Biochemist: The target is BamD, an outer membrane protein assembly factor from unclassified Elusimicrobiota, possibly just one domain of it.

Its sequence is: MTKYFLIVLALYGGCYYLWPHFSLYKGLALTKSRSGARWVPPMEYYIGVVYYQKEDYPRAQEAFTQLLAASPTGYYVPRALIYLSDAADRTRDWDVAKAAAARYVEEFPDGKEIELMRKRLEMLKYHHP

The starting nanobody is: QVQLVESGGGSVQAGGSLRLSCVASGDTFSILAMGWFRQAPGKEREGVAALYPNLRLIYYADSVKGRFTVSLDNAKNTVYLQMNSLKPEDTALYYCAAATVVRKLSIRPEDFDYWGQGTQVTVSA

Computed backbone of the complex, before any changes:
């Protein structure tokens, strides 16, 4: 009884942690193949956020890079720049971290995170010129 | 489909300057990255520079940093490569390339989908 209970819990735990990764990997591939569709920007944003919450910063960076490369304007752009700057910093891709922060400061001077992003840009420029 | 046409190549003495142009046509709104590559005789094609306009980021190969500058004229769908302080080792066939999908930032040839025919740059000692 106890042995089978533990086996079932291990299987549920494995499915819970692996299923989102498997689905997100397919979703990111799908957004790549359909880059012109209107549903792609919100899907890329959602995928990026889920990877970020799971602390998979390289995959989060990939999703936000795809979004921002394809979508120079849009509802998700300011939030994607914040996420990309932080995820890139955590993966030690400081050129991307600086570029994302700099773009936010330039394009969204009235944004809610403007003071955070100014400070982040200044620190990134100082430590990683 | 995207068509790329390079121009501006030629012969110059060492220390001179040239400006290459690459005009994109066709489905230019699908272009997410543009780059310059070069291939010297007997060598593999190598990345020189890549431009990601929406990210406002430009990568340069270490061998050209400080000497070459990439710029973009969106109105003309034209990317430029300003080459200064040219050396004989810069002699190569220079290619313009474009990508319509960006998964990661790179200056590797395999990450670019469309290619021009190339323009020859020759630098005399």
């Amino acid at each position: 009884m106890t042995k089978y209970f533990l086996i079932v819990l291990a299987l549920y735990g494995g499915c819970y942690y692996l299923w989102p990764h498997f689905s997100l990997y397919k979703g990111l591939a799908l957004t790549k193949s359909r880059s012109g569709a209107r549903w792609v920007p919100p899907m890329e944003y959602y995928i990026g956020v889920v990877y970020y919450q799971k602390e998979d910063y390289p995959r989060a960076q990939e999703a936000f890079t795809q979004l921002l490369a394809a979508s120079p304007t849009g509802y998700y752009v300011p939030r994607a720049l914040i996420y990309l700057s932080d995820a890139a910093d955590r993966t030690r891709d400081w050129d991307v971290a600086k570029a994302a922060a700099a773009r936010y400061v330039e394009e969204f001077p009235d944004g809610k995170e403007i003071e955070l992003m100014r400070k982040r840009l200044e620190m990134l420029k100082y430590h990683h010129p | 489909q995207v068509q790329l046409v390079e121009s501006g190549g030629g012969s110059v003495q060492a220390g001179g300057s040239l400006r290459l142009s690459c005009v994109a046509s066709g489905d230019t709104f699908s272009i997410l990255a543009m780059g310059w590559f070069r291939q010297a005789p007997g060598k593999e094609r190598e990345g020189v520079a890549a431009l990601y306009p929406n990210l406002r980021l430009i990568y340069y190969a270490d061998s050209v940093k400080g000497r070459f500058t990439v710029s973009l004229d969106n109105a003309k769908n034209t990317v430029y490569l300003q080459m200064n302080s040219l050396k004989p080792e810069d002699t190569a066939l220079y290619y313009c390339a474009a990508a319509t999908v960006v998964r990661k930032l790179s200056i590797r040839p395999e990450d670019f989908d469309y290619w021009g025919q190339g323009t020859q740059v020759t630098v005399s000692a």

Where is the site?

Structural biologist: On a mostly helical surface, including target residues E62 to P72 and D95 to E107. Numbering is sequential along each chain, not an antibody scheme. All structures and outcomes here are computed rather than measured, and may be mistaken.

Biochemist: If the binder carried N54D/R103H, would binding get stronger?

Structural biologist: No, it is predicted to weaken. Binder N54, in CDR2, hydrogen-bonds to the backbone of target A69, while binder R103, in CDR3, forms a salt bridge with target E62. The variant has no reliable pose, and this round cannot separate the mutations.

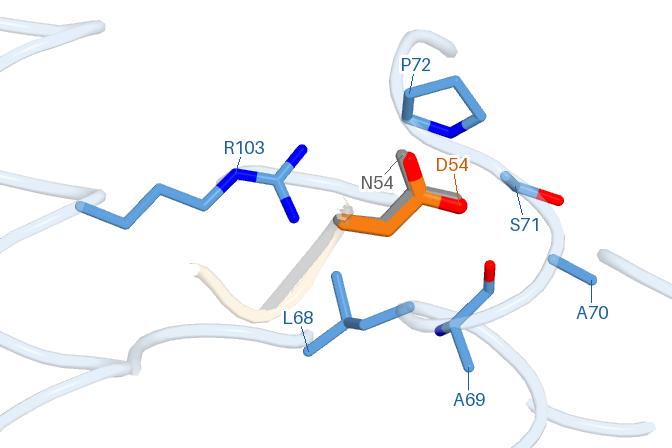
N54D overlaid on the earlier pose near target A69 and P72, with the old side chain gray, the new orange and target residues blue. These views use one predicted model apiece and draw its polar contacts as dashes; the description keeps to bonds found in a majority of the models.

Biochemist: Does V102T strengthen the binder's hold?

Structural biologist: No, predicted binding gets weaker. V102 in CDR3 rests against target A69. Threonine is not confidently placed, but its hydroxyl may suit that methyl group poorly.

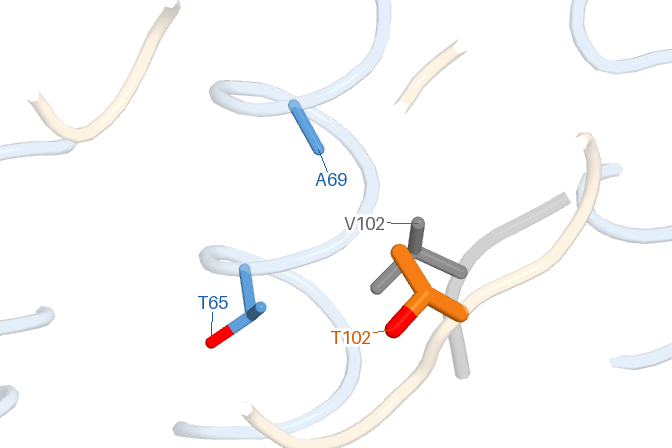
V102T beside target T65 and A69.

Biochemist: Would you call V102Q a stronger or weaker binder?

Structural biologist: Weaker, by prediction, with no dependable pose. A longer, polar side chain probably cannot reproduce valine's compact contact with target A69.

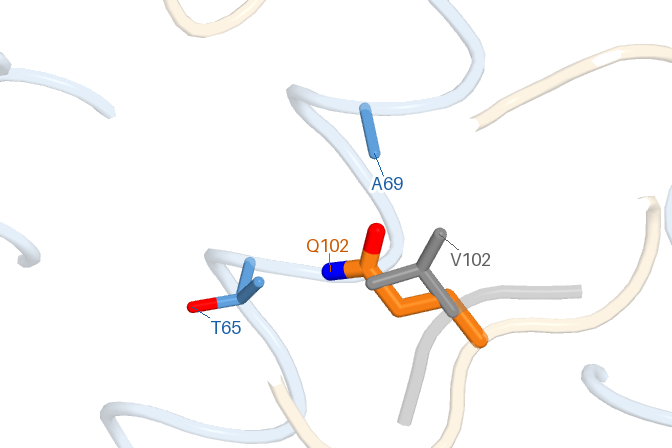
V102Q overlaid on the earlier pose near target T65 and A69.

Biochemist: Would N54I make the binder better?

Structural biologist: Probably not; it looks worse. Isoleucine lacks the amide that hydrogen-bonds to target A69 and may offer nothing in return, though its placement is uncertain.

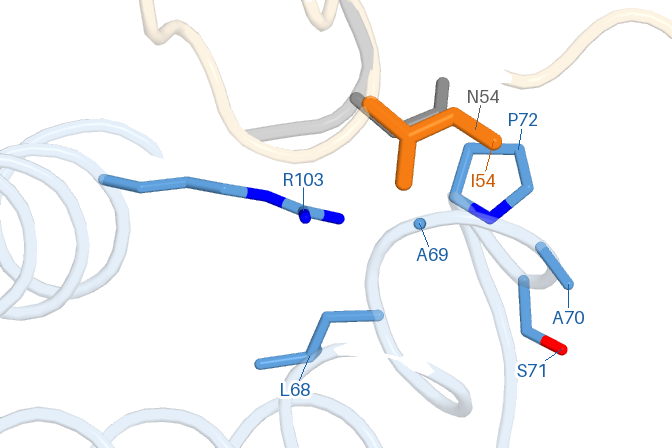
N54I overlaid on the earlier pose near target A69 and P72.

Biochemist: With R56K, would binding get stronger?

Structural biologist: No, it is expected to stay about the same. R56 in CDR2 forms salt bridges with target E106 and E107. Lysine keeps only the first, suggesting that one suffices. The design retains arginine.

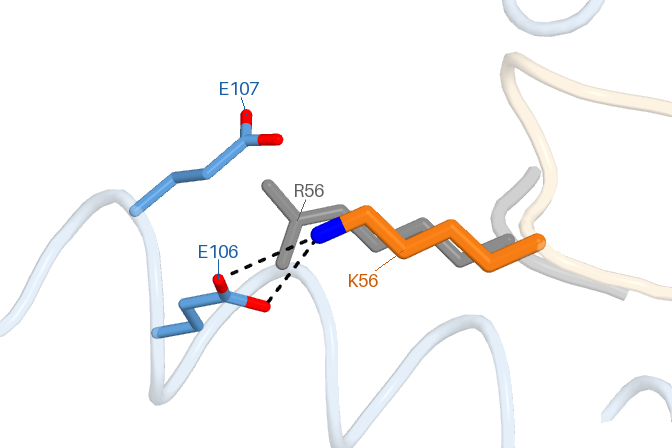
R56K beside target E106 and E107.

Biochemist: Does L32M tighten the hold?

Structural biologist: No, computed binding gets weaker. L32 in CDR1 lies against target A69 and A70. Methionine may be too long here, but there is no trustworthy pose to confirm that.

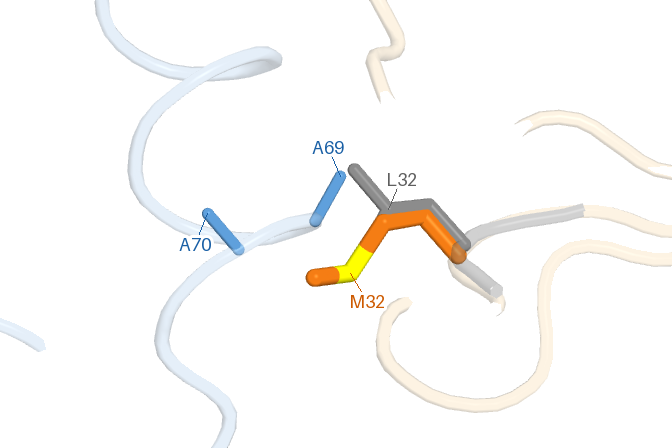
L32M beside target A69 and A70.

Biochemist: Is the binder stronger or weaker with R103I?

Structural biologist: Neither; the prediction is comparable, so it is not kept. Binder R103 pairs with target E62 but also sits near the positive target K32, so attraction and repulsion may offset each other. Isoleucine's contacts are uncertain.

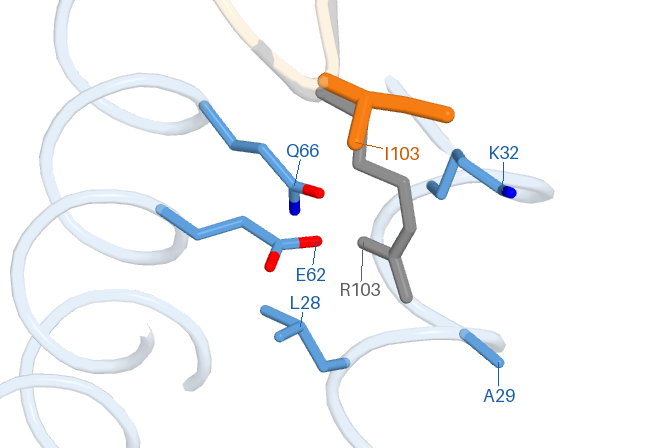
Binder R103I near target K32, E62 and Q66.

Biochemist: Would L55H improve things?

Structural biologist: Probably not; the prediction is worse. L55 in CDR2 makes a hydrophobic contact with target L68. Histidine yields no convincing pose, and its polar ring is plausibly a poor substitute.

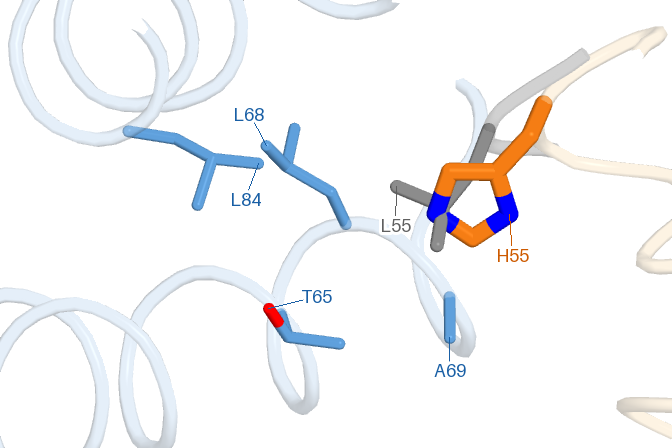
L55H overlaid on the earlier pose near target L68 and L84.

Biochemist: If the binder carried N54W/L57M, would it bind more strongly?

Structural biologist: No, modelled binding stays about the same. Tryptophan loses the hydrogen bond to target A69 but spreads over T65, L68, A69, L84 and V96. M57 in CDR2 touches target A99, as leucine does. The pose shifts: binder L32 trades target A69 and A70 for T65, binder L55 gains A99 and A100, and binder V101 loses K32. Gains and losses seem to cancel, and neither mutation is kept.

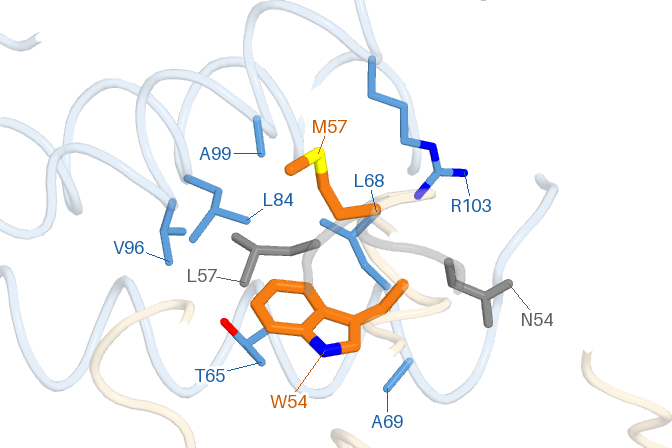
N54W/L57M among target T65, L68, A69, L84, V96 and A99.

Biochemist: Does L55Q/R103K strengthen the hold?

Structural biologist: No, predicted binding weakens, and the pose is unresolved. Lysine preserves the charge that pairs with target E62, while glutamine puts a polar group in place of the leucine touching target L68. I suspect the glutamine, but neither mutation is isolated.

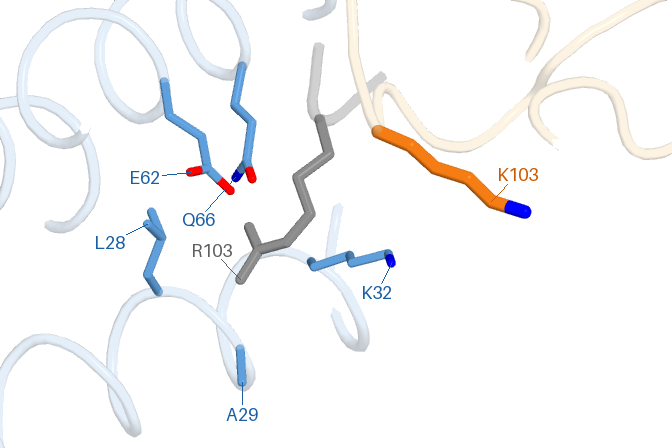
Binder R103K overlaid on the earlier pose near target K32 and E62.

Biochemist: Would V102S give a stronger or weaker binder?

Structural biologist: Weaker in the prediction, again without a reliable pose. Three polar replacements now fare worse than valine, suggesting that target A69 prefers a nonpolar partner here.

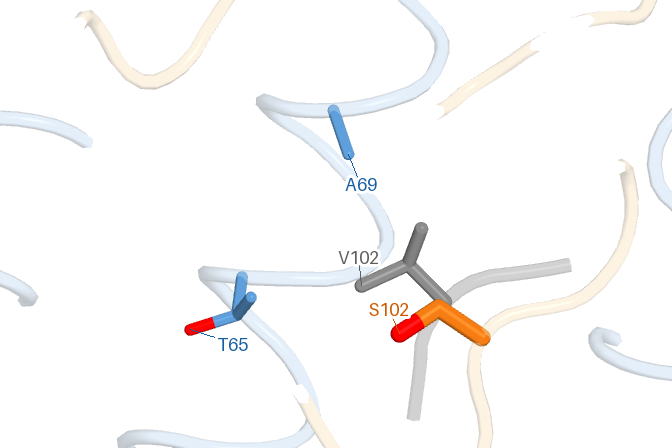
V102S overlaid on the earlier pose near target T65 and A69.

Biochemist: Would L57D make it better?

Structural biologist: Probably not; it looks worse. Binder L57 covers target A99. Aspartate cannot be placed with confidence, but burying its charge would be costly, and nearby target D95 might repel it.

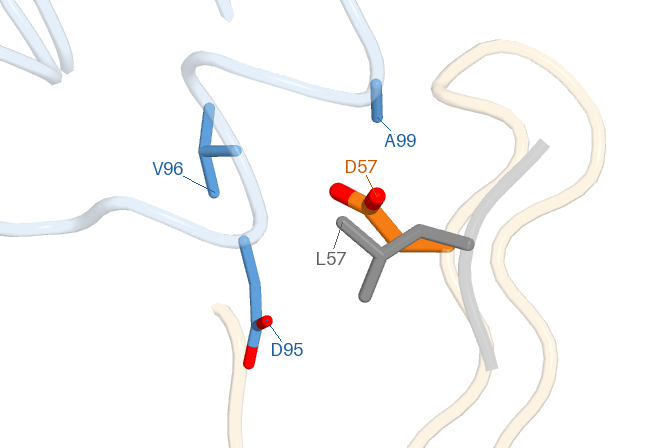
L57D overlaid on the earlier pose near target D95, V96 and A99.

Biochemist: With N54D alone, would binding get stronger?

Structural biologist: No, it is predicted to weaken even without R103H. The pose is uncertain, but aspartate adds a charge and cannot donate a side-chain hydrogen bond, which may matter beside the backbone of target A69. The starting sequence remains the best design so far.

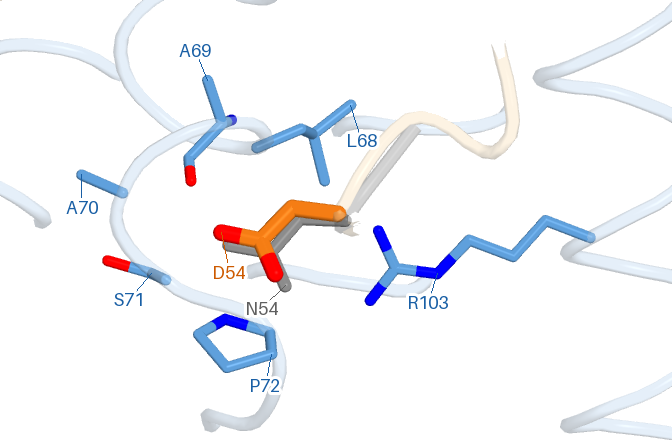
N54D overlaid on the earlier pose near target A69, S71 and P72.

Biochemist: Does R103N/L105I strengthen the binder's hold?

Structural biologist: Yes, predicted binding strengthens greatly, making this the best design so far. In CDR3, N103 replaces the salt bridge to target E62 with a hydrogen bond and removes the positive charge near target K32. I105 keeps leucine's contact with target V96 but drops T65, and binder R56 now leans on the target's own R103. Relieving repulsion while still engaging E62 is a plausible reason, but the credit belongs to the pair.

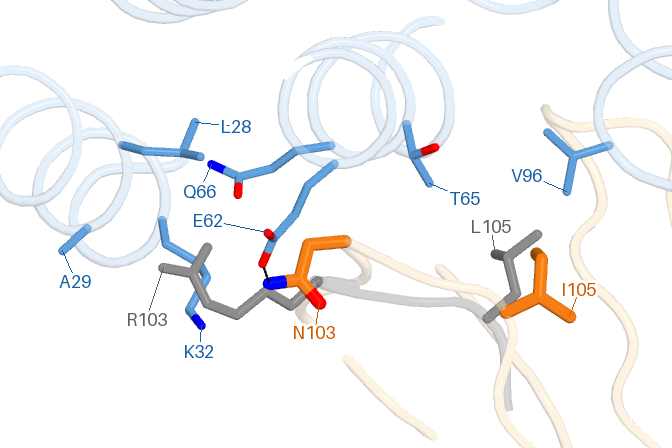
Binder R103N/L105I near target K32, E62, T65 and V96.

Biochemist: Building on that, is L57I/V101L stronger or weaker?

Structural biologist: Weaker, as modelled. In this background binder L57 touches target D95, V96 and A99, and isoleucine loses D95. Position 101 in CDR3 meets target K32 either way. Isoleucine's branching may fit less well, though either mutation could be responsible.

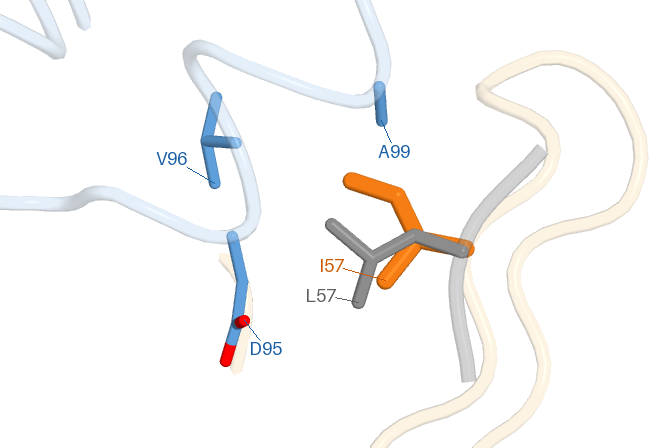
L57I beside target D95, V96 and A99.

Biochemist: Would L32A make the binder better?

Structural biologist: Probably, yes; the prediction improves, and it is carried forward. Alanine keeps target A69 and gives up A70. Meanwhile binder N54 gains target S71, binder V101 reaches target Q66, and binder V102 forms a backbone-to-backbone hydrogen bond with Q66. The smaller side chain may let the neighbouring loops settle closer.

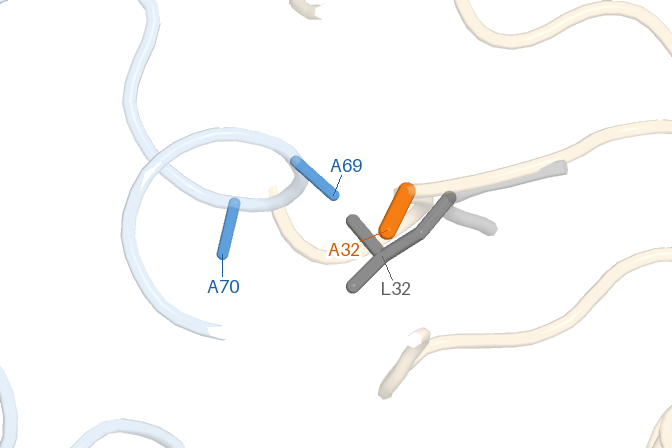
L32A beside target A69 and A70.

Biochemist: If it also carried V101S, would binding get stronger?

Structural biologist: No, it is expected to stay roughly level, so valine remains. Serine still touches target K32 and adds a backbone hydrogen bond there, but loses Q66. Binder T100 gains a backbone hydrogen bond to target S35, and binder N103 meets K32 and Q66, while binder V102 loses target A69. These exchanges apparently balance.

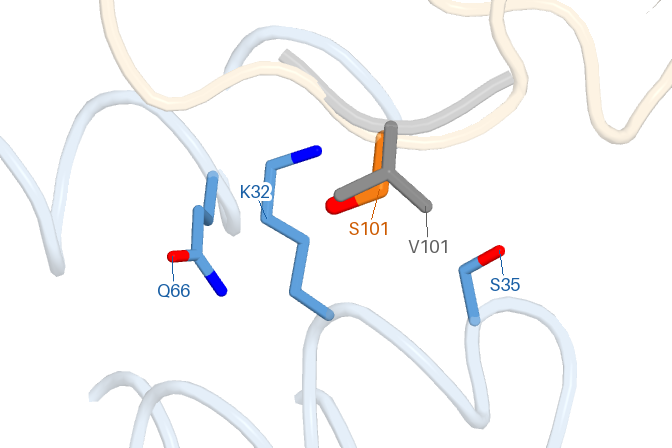
V101S near target K32, S35 and Q66.

Biochemist: Which design is best overall?

Structural biologist: The one carrying L32A/R103N/L105I, which is predicted to be far better than the start and has a confidently modelled interface.

Its sequence is: QVQLVESGGGSVQAGGSLRLSCVASGDTFSIAAMGWFRQAPGKEREGVAALYPNLRLIYYADSVKGRFTVSLDNAKNTVYLQMNSLKPEDTALYYCAAATVVNKISIRPEDFDYWGQGTQVTVSA

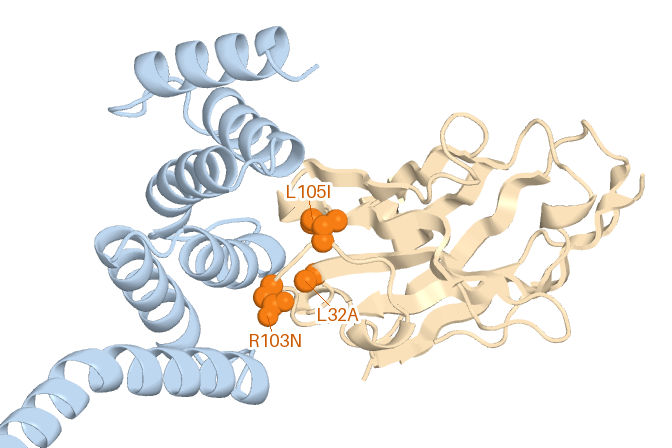
The whole final complex, with the target pale blue, the binder pale orange and the side chains of L32A/R103N/L105I as orange spheres.

Biochemist: So what does this target want from a binder?

Structural biologist: The predictions favor compact nonpolar contacts around target L68 and A69, supplied by binder L55, V102 and a small A32, with binder L57 over target V96 and A99. Binder N54 hydrogen-bonds to the A69 backbone, and V101 lies against target K32 and Q66, in a position that also tolerates serine.

At the charged edges, they favor arginine or lysine at binder position 56 facing target E106, and neutral N103 beside target E62. That asparagine comes paired with I105, although I105 makes no clear contact in the final model. They disfavor polar replacements at binder positions 55 and 102, aspartate at 54 or 57, isoleucine at 54 and methionine at 32.